# Minibinder design against a DRBM domain-containing protein

The target is a DRBM domain-containing protein from Bilateria.

Target sequence: MDIKGALYSVLGKRKFGAPNYDVREERRGNRVNFRCELRVGGFDYVGFGNSKNKKDAQTNAARDFGTYLIREGKINASELPPLGMNGRRCGQWNMEI

Starting binder sequence: SSSPEAEAQLAAILAQLEKLVKEGKLSEDDATAMRWMLEDDAQNNSPEEFTAVKKKFVKAAEKGDVAAQKAIIMHL

Predicted structure:
């Protein structure tokens, strides 16, 4: 199950508010970029994702929101697949120890 | 902007989810998550893409394959 699907399952199971994506295309010259903002009812945090690929931007926003939920203790890390480091891989350990 | 056809297709799929919940074949939590995935897809993707999703969903429904119906929606 991908990150977006997994997040939506948790939102339903936990009876959290409805999610809403705002997907915008940004065009700069010949380059196209997608900006996604994920809002969930009952939360003031906005999950953010950016990518040249619309699906990846949505996944990134879901990853950001899922990371927020775990960081704030709203859900356990075990309720989602591994979220990684928001698209960065720098060898740093982010696992709880 | 959604089309009348896409709106009718969404309503038909949502009615199927409600039926599966009433029959005990799909949990309320799963149906809620699936509804949110469908609504987001309808808002952010083309009517042609949504028609393709409906076709796959109906085909899985004809086989009584609720797990496939769920998987199709939850990967949108």
């Amino acid at each position: 199950m991908d990150i977006k699907g997994a997040l939506y399952s948790v939102l339903g199971k936990r009876k959290f508010g409805a999610p809403n994506y705002d997907v915008r295309e940004e065009r700069r010259g010949n380059r196209v970029n997608f900006r996604c903002e994920l809002r969930v009812g009952g939360f003031d945090y906005v999950g953010f994702g950016n990518s040249k690929n619309k699906k990846d931007a949505q996944t990134n926003a879901a990853r950001d929101f899922g990371t927020y939920l775990i960081r704030e203790g709203k859900i356990n890390a075990s309720e989602l697949p591994p979220l990684g480091m928001n698209g960065r891989r720098c060898g740093q350990w982010n696992m709880e120890i | 902007s959604s089309s009348p056809e896409a709106e009718a297709q969404l309503a038909a799929i949502l009615a199927q989810l409600e039926k599966l919940v009433k029959e005990g074949k799909l949990s309320e939590d799963d149906a809620t998550a699936m509804r949110w995935m469908l609504e987001d897809d309808a808002q952010n993707n083309s009517p042609e893409e949504f028609t393709a999703v409906k076709k796959k969903f109906v085909k899985a429904a004809e086989k009584g394959d609720v797990a496939a119906q769920k998987a199709i929606i939850m990967h949108l």

All structures and outcomes here are computed, so every statement about binding is a prediction from a modeled interface, not a measurement.

## Round 1: W36M and L76Y

With W36M and L76Y, predicted affinity falls sharply. In the starting binder, W36 on helix 2 spreads over target Y8, L11, G12, G17, A18 and P19, while the backbone of C-terminal L76 hydrogen-bonds to target K55. The variant cannot be placed reliably on the target. Methionine probably covers this glycine-rich surface less well than a broad indole ring, although either replacement could be responsible.

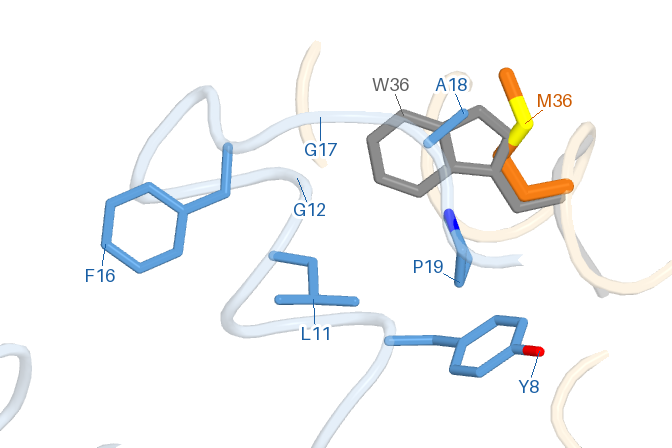
W36M, overlaid on the earlier pose near target Y8, L11, G12 and P19, with the old side chain gray, the new one orange and target residues blue. Here and below, any dashes link polar atoms that lie close in one sampled model; the text follows the consensus of the predictions, so the two can differ.

## Round 2: D40M and L76F

The predicted effect of D40M with L76F is strongly negative. Binder D40, on helix 2, forms a salt bridge with target K4 and rests against Y21. No dependable binding geometry emerges for the variant. A hydrophobic methionine may be poorly suited to these partly polar surroundings, but the ring added at position 76 could also contribute.

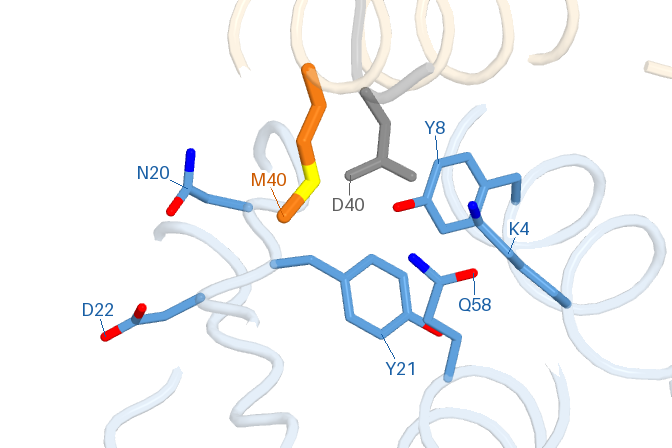
D40M, overlaid on the earlier pose near target K4, Y8, Y21 and Q58.

## Round 3: D29T and A33I

Combining D29T and A33I on helix 2 makes predicted affinity fall steeply. Binder D29 lies against target G12 and K13 and forms a salt bridge with K15. T29 keeps the K13 contact but offers K15 only a hydrogen bond. A33 just grazes target Y8 and S9, whereas I33 presses against both and G12.

Binder N44 gains packing against target K54, but the binder-to-target contacts M37–K4, M74–G5 and H75–K55 disappear. Extra bulk at 33 may shift the binder, and the lost charge at 29 may add to the cost.

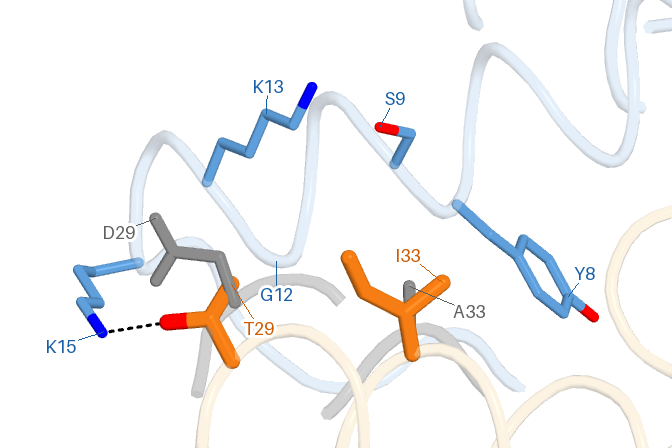
D29T and A33I beside target Y8, S9, G12, K13 and K15.

## Round 4: W36K and L76I

Predicted affinity falls by a wide margin with W36K and L76I. The variant's placement is too uncertain to assign contacts. Lysine puts a narrow, charged side chain where tryptophan covers the largely nonpolar patch around target L11 and P19, a likely mismatch. The contribution of L76I cannot be separated.

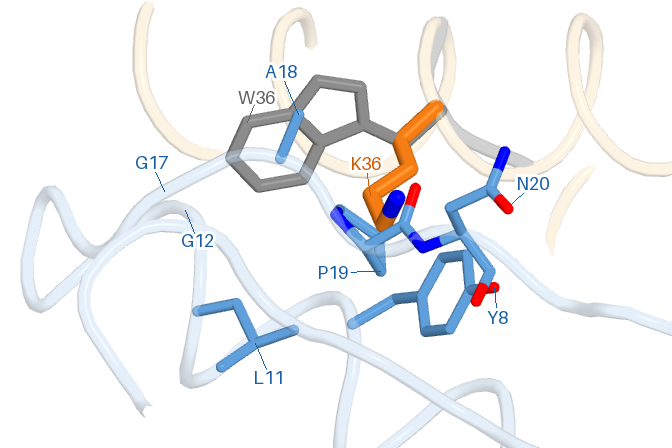
W36K, overlaid on the earlier pose near target Y8, L11, A18 and P19.

## Round 5: D29E and A33M

D29E together with A33M has a large negative predicted effect, and the model settles on no trustworthy arrangement. Glutamate preserves the charge facing target K15 but lengthens its reach, while methionine adds bulk beside target Y8 and S9. Charge alone is not enough to preserve the modeled interface, perhaps because the two helices fit closely here.

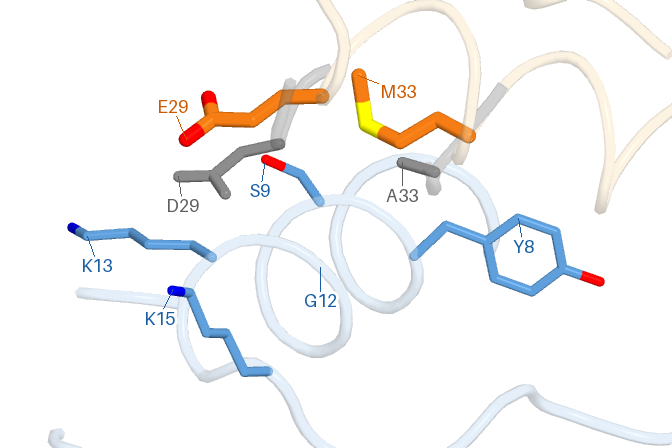
D29E and A33M beside target Y8, S9, K13 and K15.

## Round 6: T32D and A33L

For T32D with A33L, predicted affinity falls heavily. Binder T32, on helix 2, has no lasting contact with the target, and the variant yields no reliable complex. Isoleucine, methionine and leucine at 33 have all accompanied large losses, suggesting little room against target Y8 and S9, though none is tested alone.

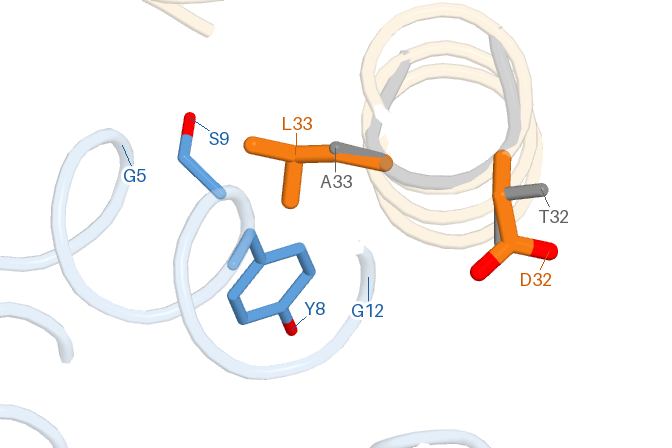
A33L and T32D, overlaid on the earlier pose near target G5, Y8, S9 and G12.

## Round 7: D29V and D40I

The pair D29V and D40I is strongly negative in its predicted effect. Hydrophobic side chains replace the aspartates that pair with target K15 and K4, and the binder's position becomes uncertain. Neither new side chain can hydrogen-bond, which may leave nearby polar groups on the target without partners.

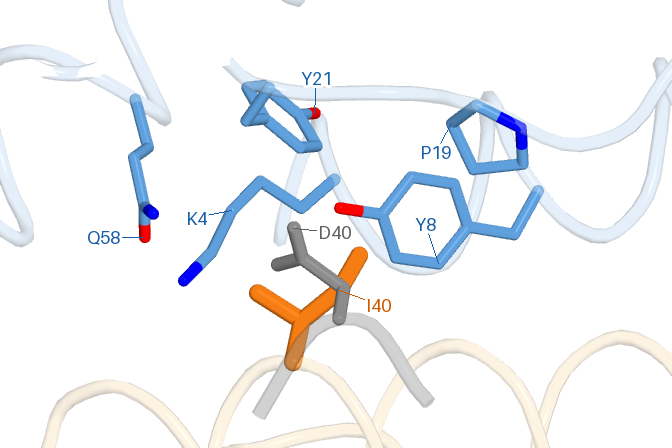
D40I beside target K4, Y8, P19, Y21 and Q58.

## Round 8: M37I and N44I

Predicted affinity falls far when M37I joins N44I, both on helix 2. Binder M37 touches target K4, G5 and Y8, and the backbone of N44 hydrogen-bonds to target K54. The variant has no credible docked structure. Isoleucine could in principle keep that backbone bond, so the contacts do not identify a cause. The starting design remains the running best.

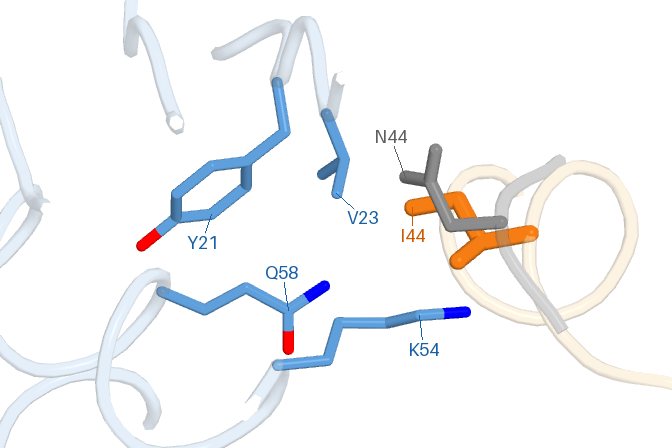
N44I, overlaid on the earlier pose near target Y21, V23, K54 and Q58.

## Round 9: M37V and D40N

With M37V and D40N, predicted affinity rises. The shorter V37 keeps the contact with target Y8 and gives up K4 and G5. N40 loses the K4 salt bridge but stays against target Y21 and hydrogen-bonds to Y8 and Q58. Unlike methionine or isoleucine, its amide can both donate and accept hydrogen bonds, which may suit this site.

Elsewhere, binder N44 bonds to the target Y21 backbone, loop residue N45 bonds to target Q58, and E49 on helix 3 forms a salt bridge with target K55. Binder H75 loses its bond to K55. The gain belongs to the pair, and both replacements enter the running best.

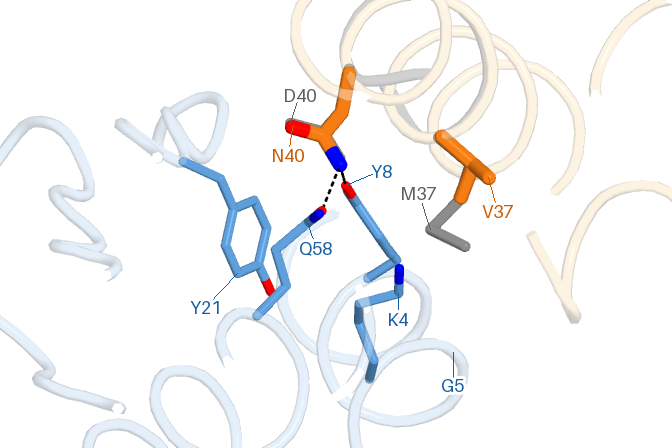
D40N and M37V beside target K4, G5, Y8, Y21 and Q58.

## Round 10: Q43W and E49W

Introducing Q43W and E49W has a heavily negative predicted effect. In the running best, Q43 on helix 2 hydrogen-bonds to the target Y21 backbone, and E49 lies against target K55 and pairs with its charge. The variant cannot be positioned with confidence. Bulky rings probably substitute poorly for these flexible polar side chains.

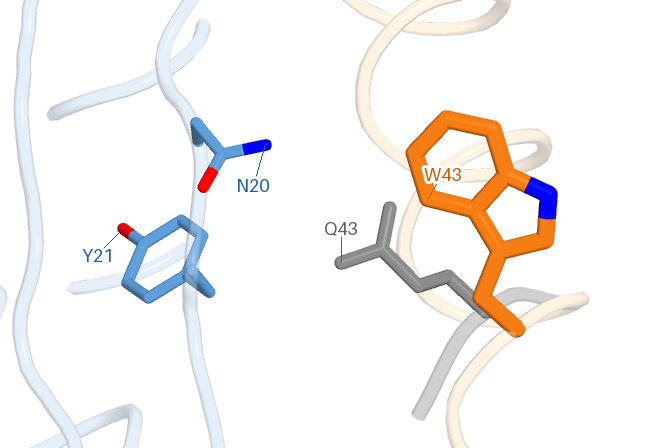
Q43W, overlaid on the earlier pose near target N20 and Y21.

## Round 11: V37L and M74Y

V37L plus M74Y makes predicted affinity fall sharply. Binder V37 meets target Y8, and M74 on helix 4 now contacts both G5 and Y8. Both replacements add volume against the same target helix. Crowding is a plausible explanation, but there is no reliable variant structure to confirm it.

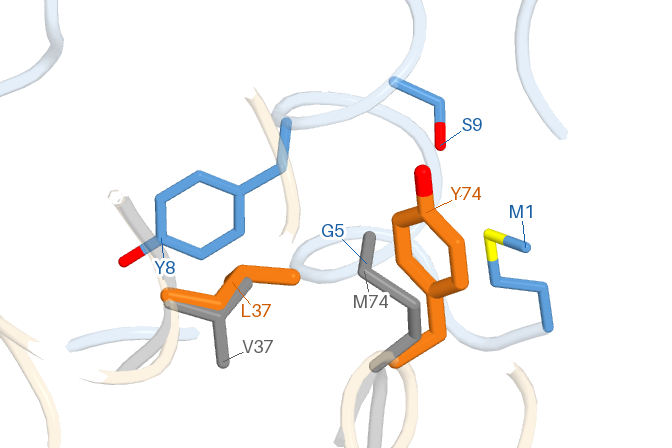
M74Y and V37L, overlaid on the earlier pose near target M1, G5, Y8 and S9.

## Round 12: M74Y and H75Y

A large fall in predicted affinity follows M74Y with H75Y, and the binding mode is unresolved. Binder H75, also on helix 4, only brushes target M1, D2 and K55 in the running best. M74Y is common to this round and the previous one, hinting that a rigid ring fits poorly against target G5, though it is never isolated.

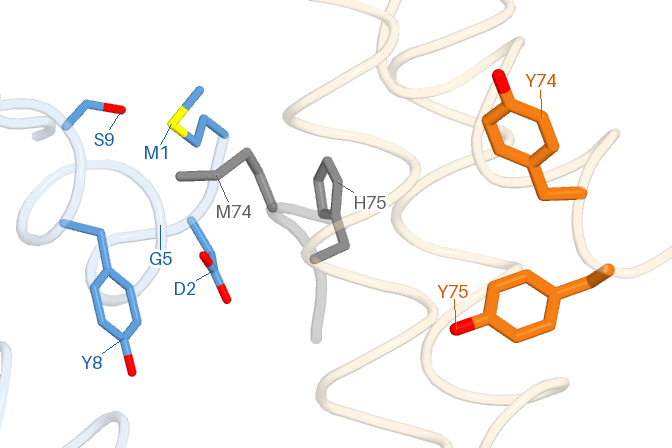
M74Y and H75Y, overlaid on the earlier pose near target M1, D2, G5 and Y8.

## Round 13: A33G and L76F

The predicted effect of A33G and L76F is negative and large. In the running best, A33 rests on target Y8, and the L76 backbone bonds to target K4 and K55. The variant finds no well-defined placement. Glycine removes the contacting methyl group and tends to destabilize helices, so shrinking position 33 may be costly too. L76F remains an alternative cause.

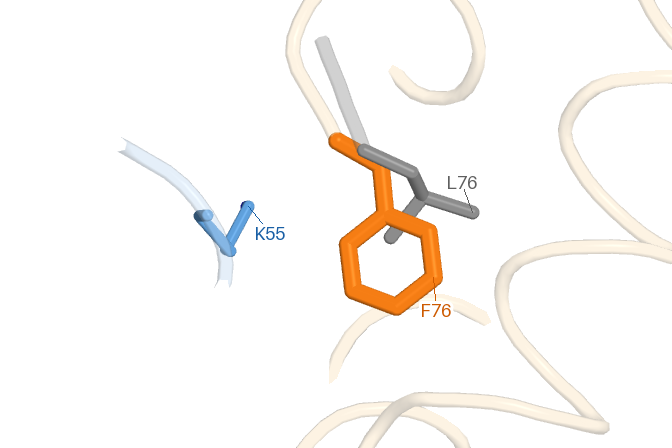
L76F, overlaid on the earlier pose near target K55.

## Round 14: N45H and E49D

Predicted affinity falls steeply under N45H and E49D. Binder N45 bonds to target Q58 and E49 pairs with K55, but neither H45 nor D49 maintains a target contact. Aspartate may simply be too short to reach.

Binder Q43 and N44 also lose their bonds to the target Y21 backbone, and N44 leaves V23. Binder H75 regains its bond to K55, which apparently does not compensate for this loosening along the target strand.

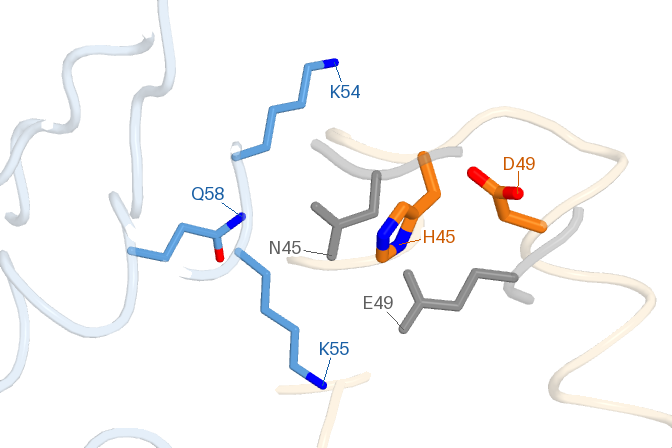
N45H and E49D beside target K54, K55 and Q58.

## Round 15: D29E and M74E

Pairing D29E with M74E gives a strongly negative predicted effect. E29 only skims target G12, K13 and K15, without the salt bridge that D29 makes. E74 abandons target G5 and Y8 for glancing contact with M1 and D2, where like charges may repel. Binder N45 and E49 also lose their bonds to target Q58 and K55. Position 29 appears to depend on aspartate's geometry as well as its charge.

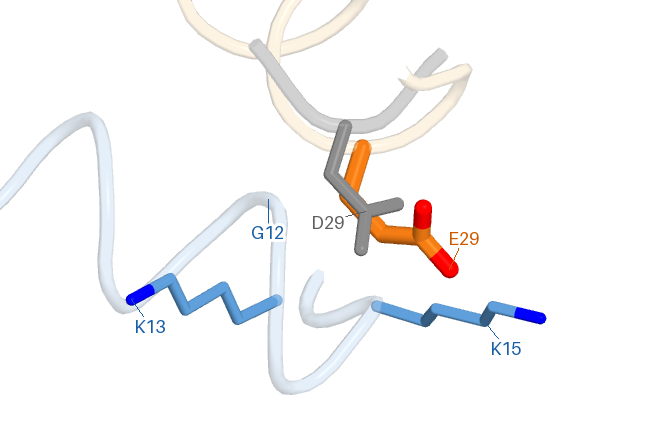
D29E beside target G12, K13 and K15.

## Round 16: A42L and Q43K

Predicted affinity rises with A42L and Q43K, both on helix 2. K43 retains the hydrogen bond to the target Y21 backbone and adds one to N20, while binder N45 loses its bond to Q58. Neither alanine nor leucine at 42 engages the target persistently. A long, flexible hydrogen-bond donor at 43 seems to suit the strand edge, although L42 could help through the binder's own fold. Both replacements carry forward.

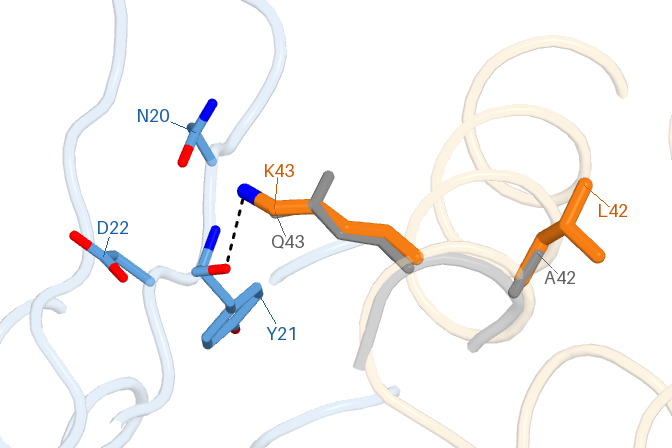
Q43K and A42L beside target N20, Y21 and D22.

## Round 17: D41Y and A61V

The predicted effect of D41Y with A61V is positive. Binder D41, on helix 2, has only fleeting contact with target K55, and Y41 has no sustained target partner. Position 61, on helix 3, has none before or after.

Binder N40 trades its bonds to target Y8 and Q58 for bonds to the backbone of P19 and Y21. Binder H75 recovers its backbone bond to target K55, while E49 loses its salt bridge. The benefit may be indirect, arising from how the binder's helices sit together. Both replacements join the running best.

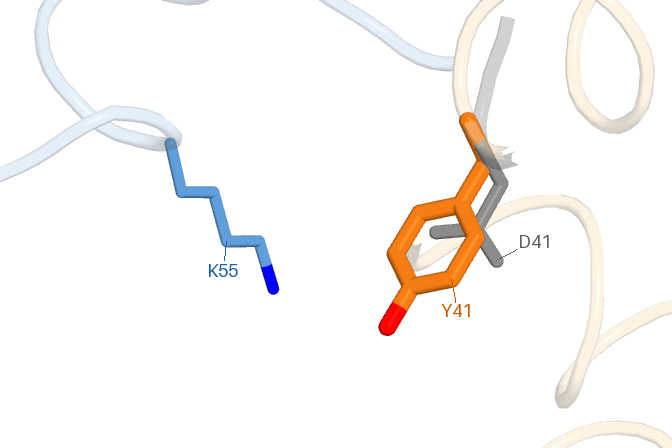
D41Y beside target K55.

## Round 18: N40T and L76F

With N40T and L76F, predicted affinity falls greatly, and no dependable complex is obtained. Binder N40 bonds to the backbone of target P19 and Y21, an arrangement that a shorter threonine hydroxyl is unlikely to reproduce. L76, whose backbone bonds to target K4, has been replaced only in losing pairs, so the cost cannot be assigned to position 40 alone.

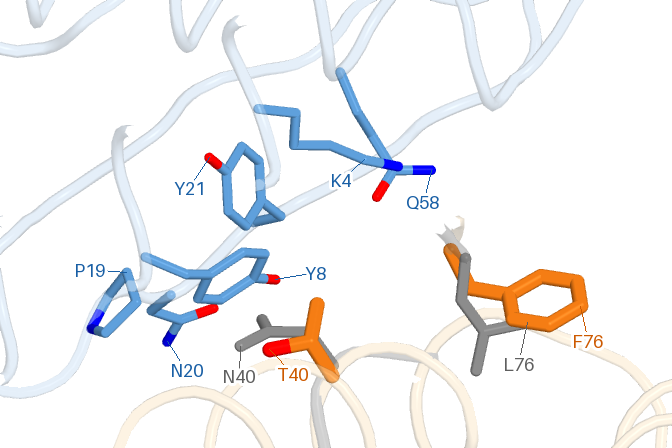
N40T and L76F, overlaid on the earlier pose near target K4, P19, Y21 and Q58.

## The overall best design

The best design comes from round 17 and carries M37V, D40N, D41Y, A42L, Q43K and A61V. Its predicted affinity is far above that of the start, and its interface is modeled with confidence.

Final binder sequence: SSSPEAEAQLAAILAQLEKLVKEGKLSEDDATAMRWVLENYLKNNSPEEFTAVKKKFVKAVEKGDVAAQKAIIMHL

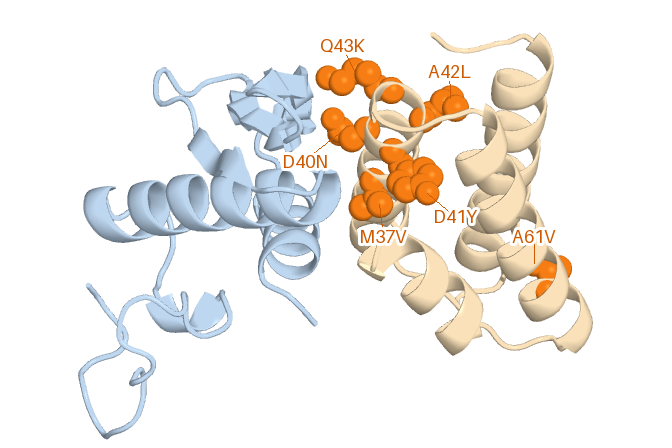
The whole final complex, with the target pale blue, the binder pale orange and side chains that differ from the start as orange spheres.

## What this target wants from a binder

The predictions favor a binder whose helix 2 spans the target's first helix and neighboring strand. Because every round combines replacements, preferences at single positions are inferences.

On the helical side, they favor a broad aromatic W36 over target Y8, L11, G12 and G17 to P19, flanked by compact A33 and V37 against Y8. A short, acidic D29 pairs with target K15.

Along the strand, they favor hydrogen-bonding side chains. Binder N40 meets the backbone of target P19 and Y21, K43 reaches N20 and the Y21 backbone, and N44 bonds to that backbone while touching V23. The N44 backbone also bonds to target K54.

At the binder's C-terminus, they favor a flexible, nonpolar M74 against target G5, with H75 and L76 offering backbone bonds to target K55 and K4. Binder Y41, L42 and V61 accompany predicted gains without steady contacts of their own.

The predictions disfavor losing the ring at 36, altering D29, enlarging or removing the methyl group at 33, and placing hydrophobic side chains at 40, 43 or 44. Tyrosine or glutamate at 74, replacements of L76, and changes at 49 paired with ones at 43 or 45 also fare poorly. Salt bridges to target K4 and K55 appear dispensable, since the best design has neither.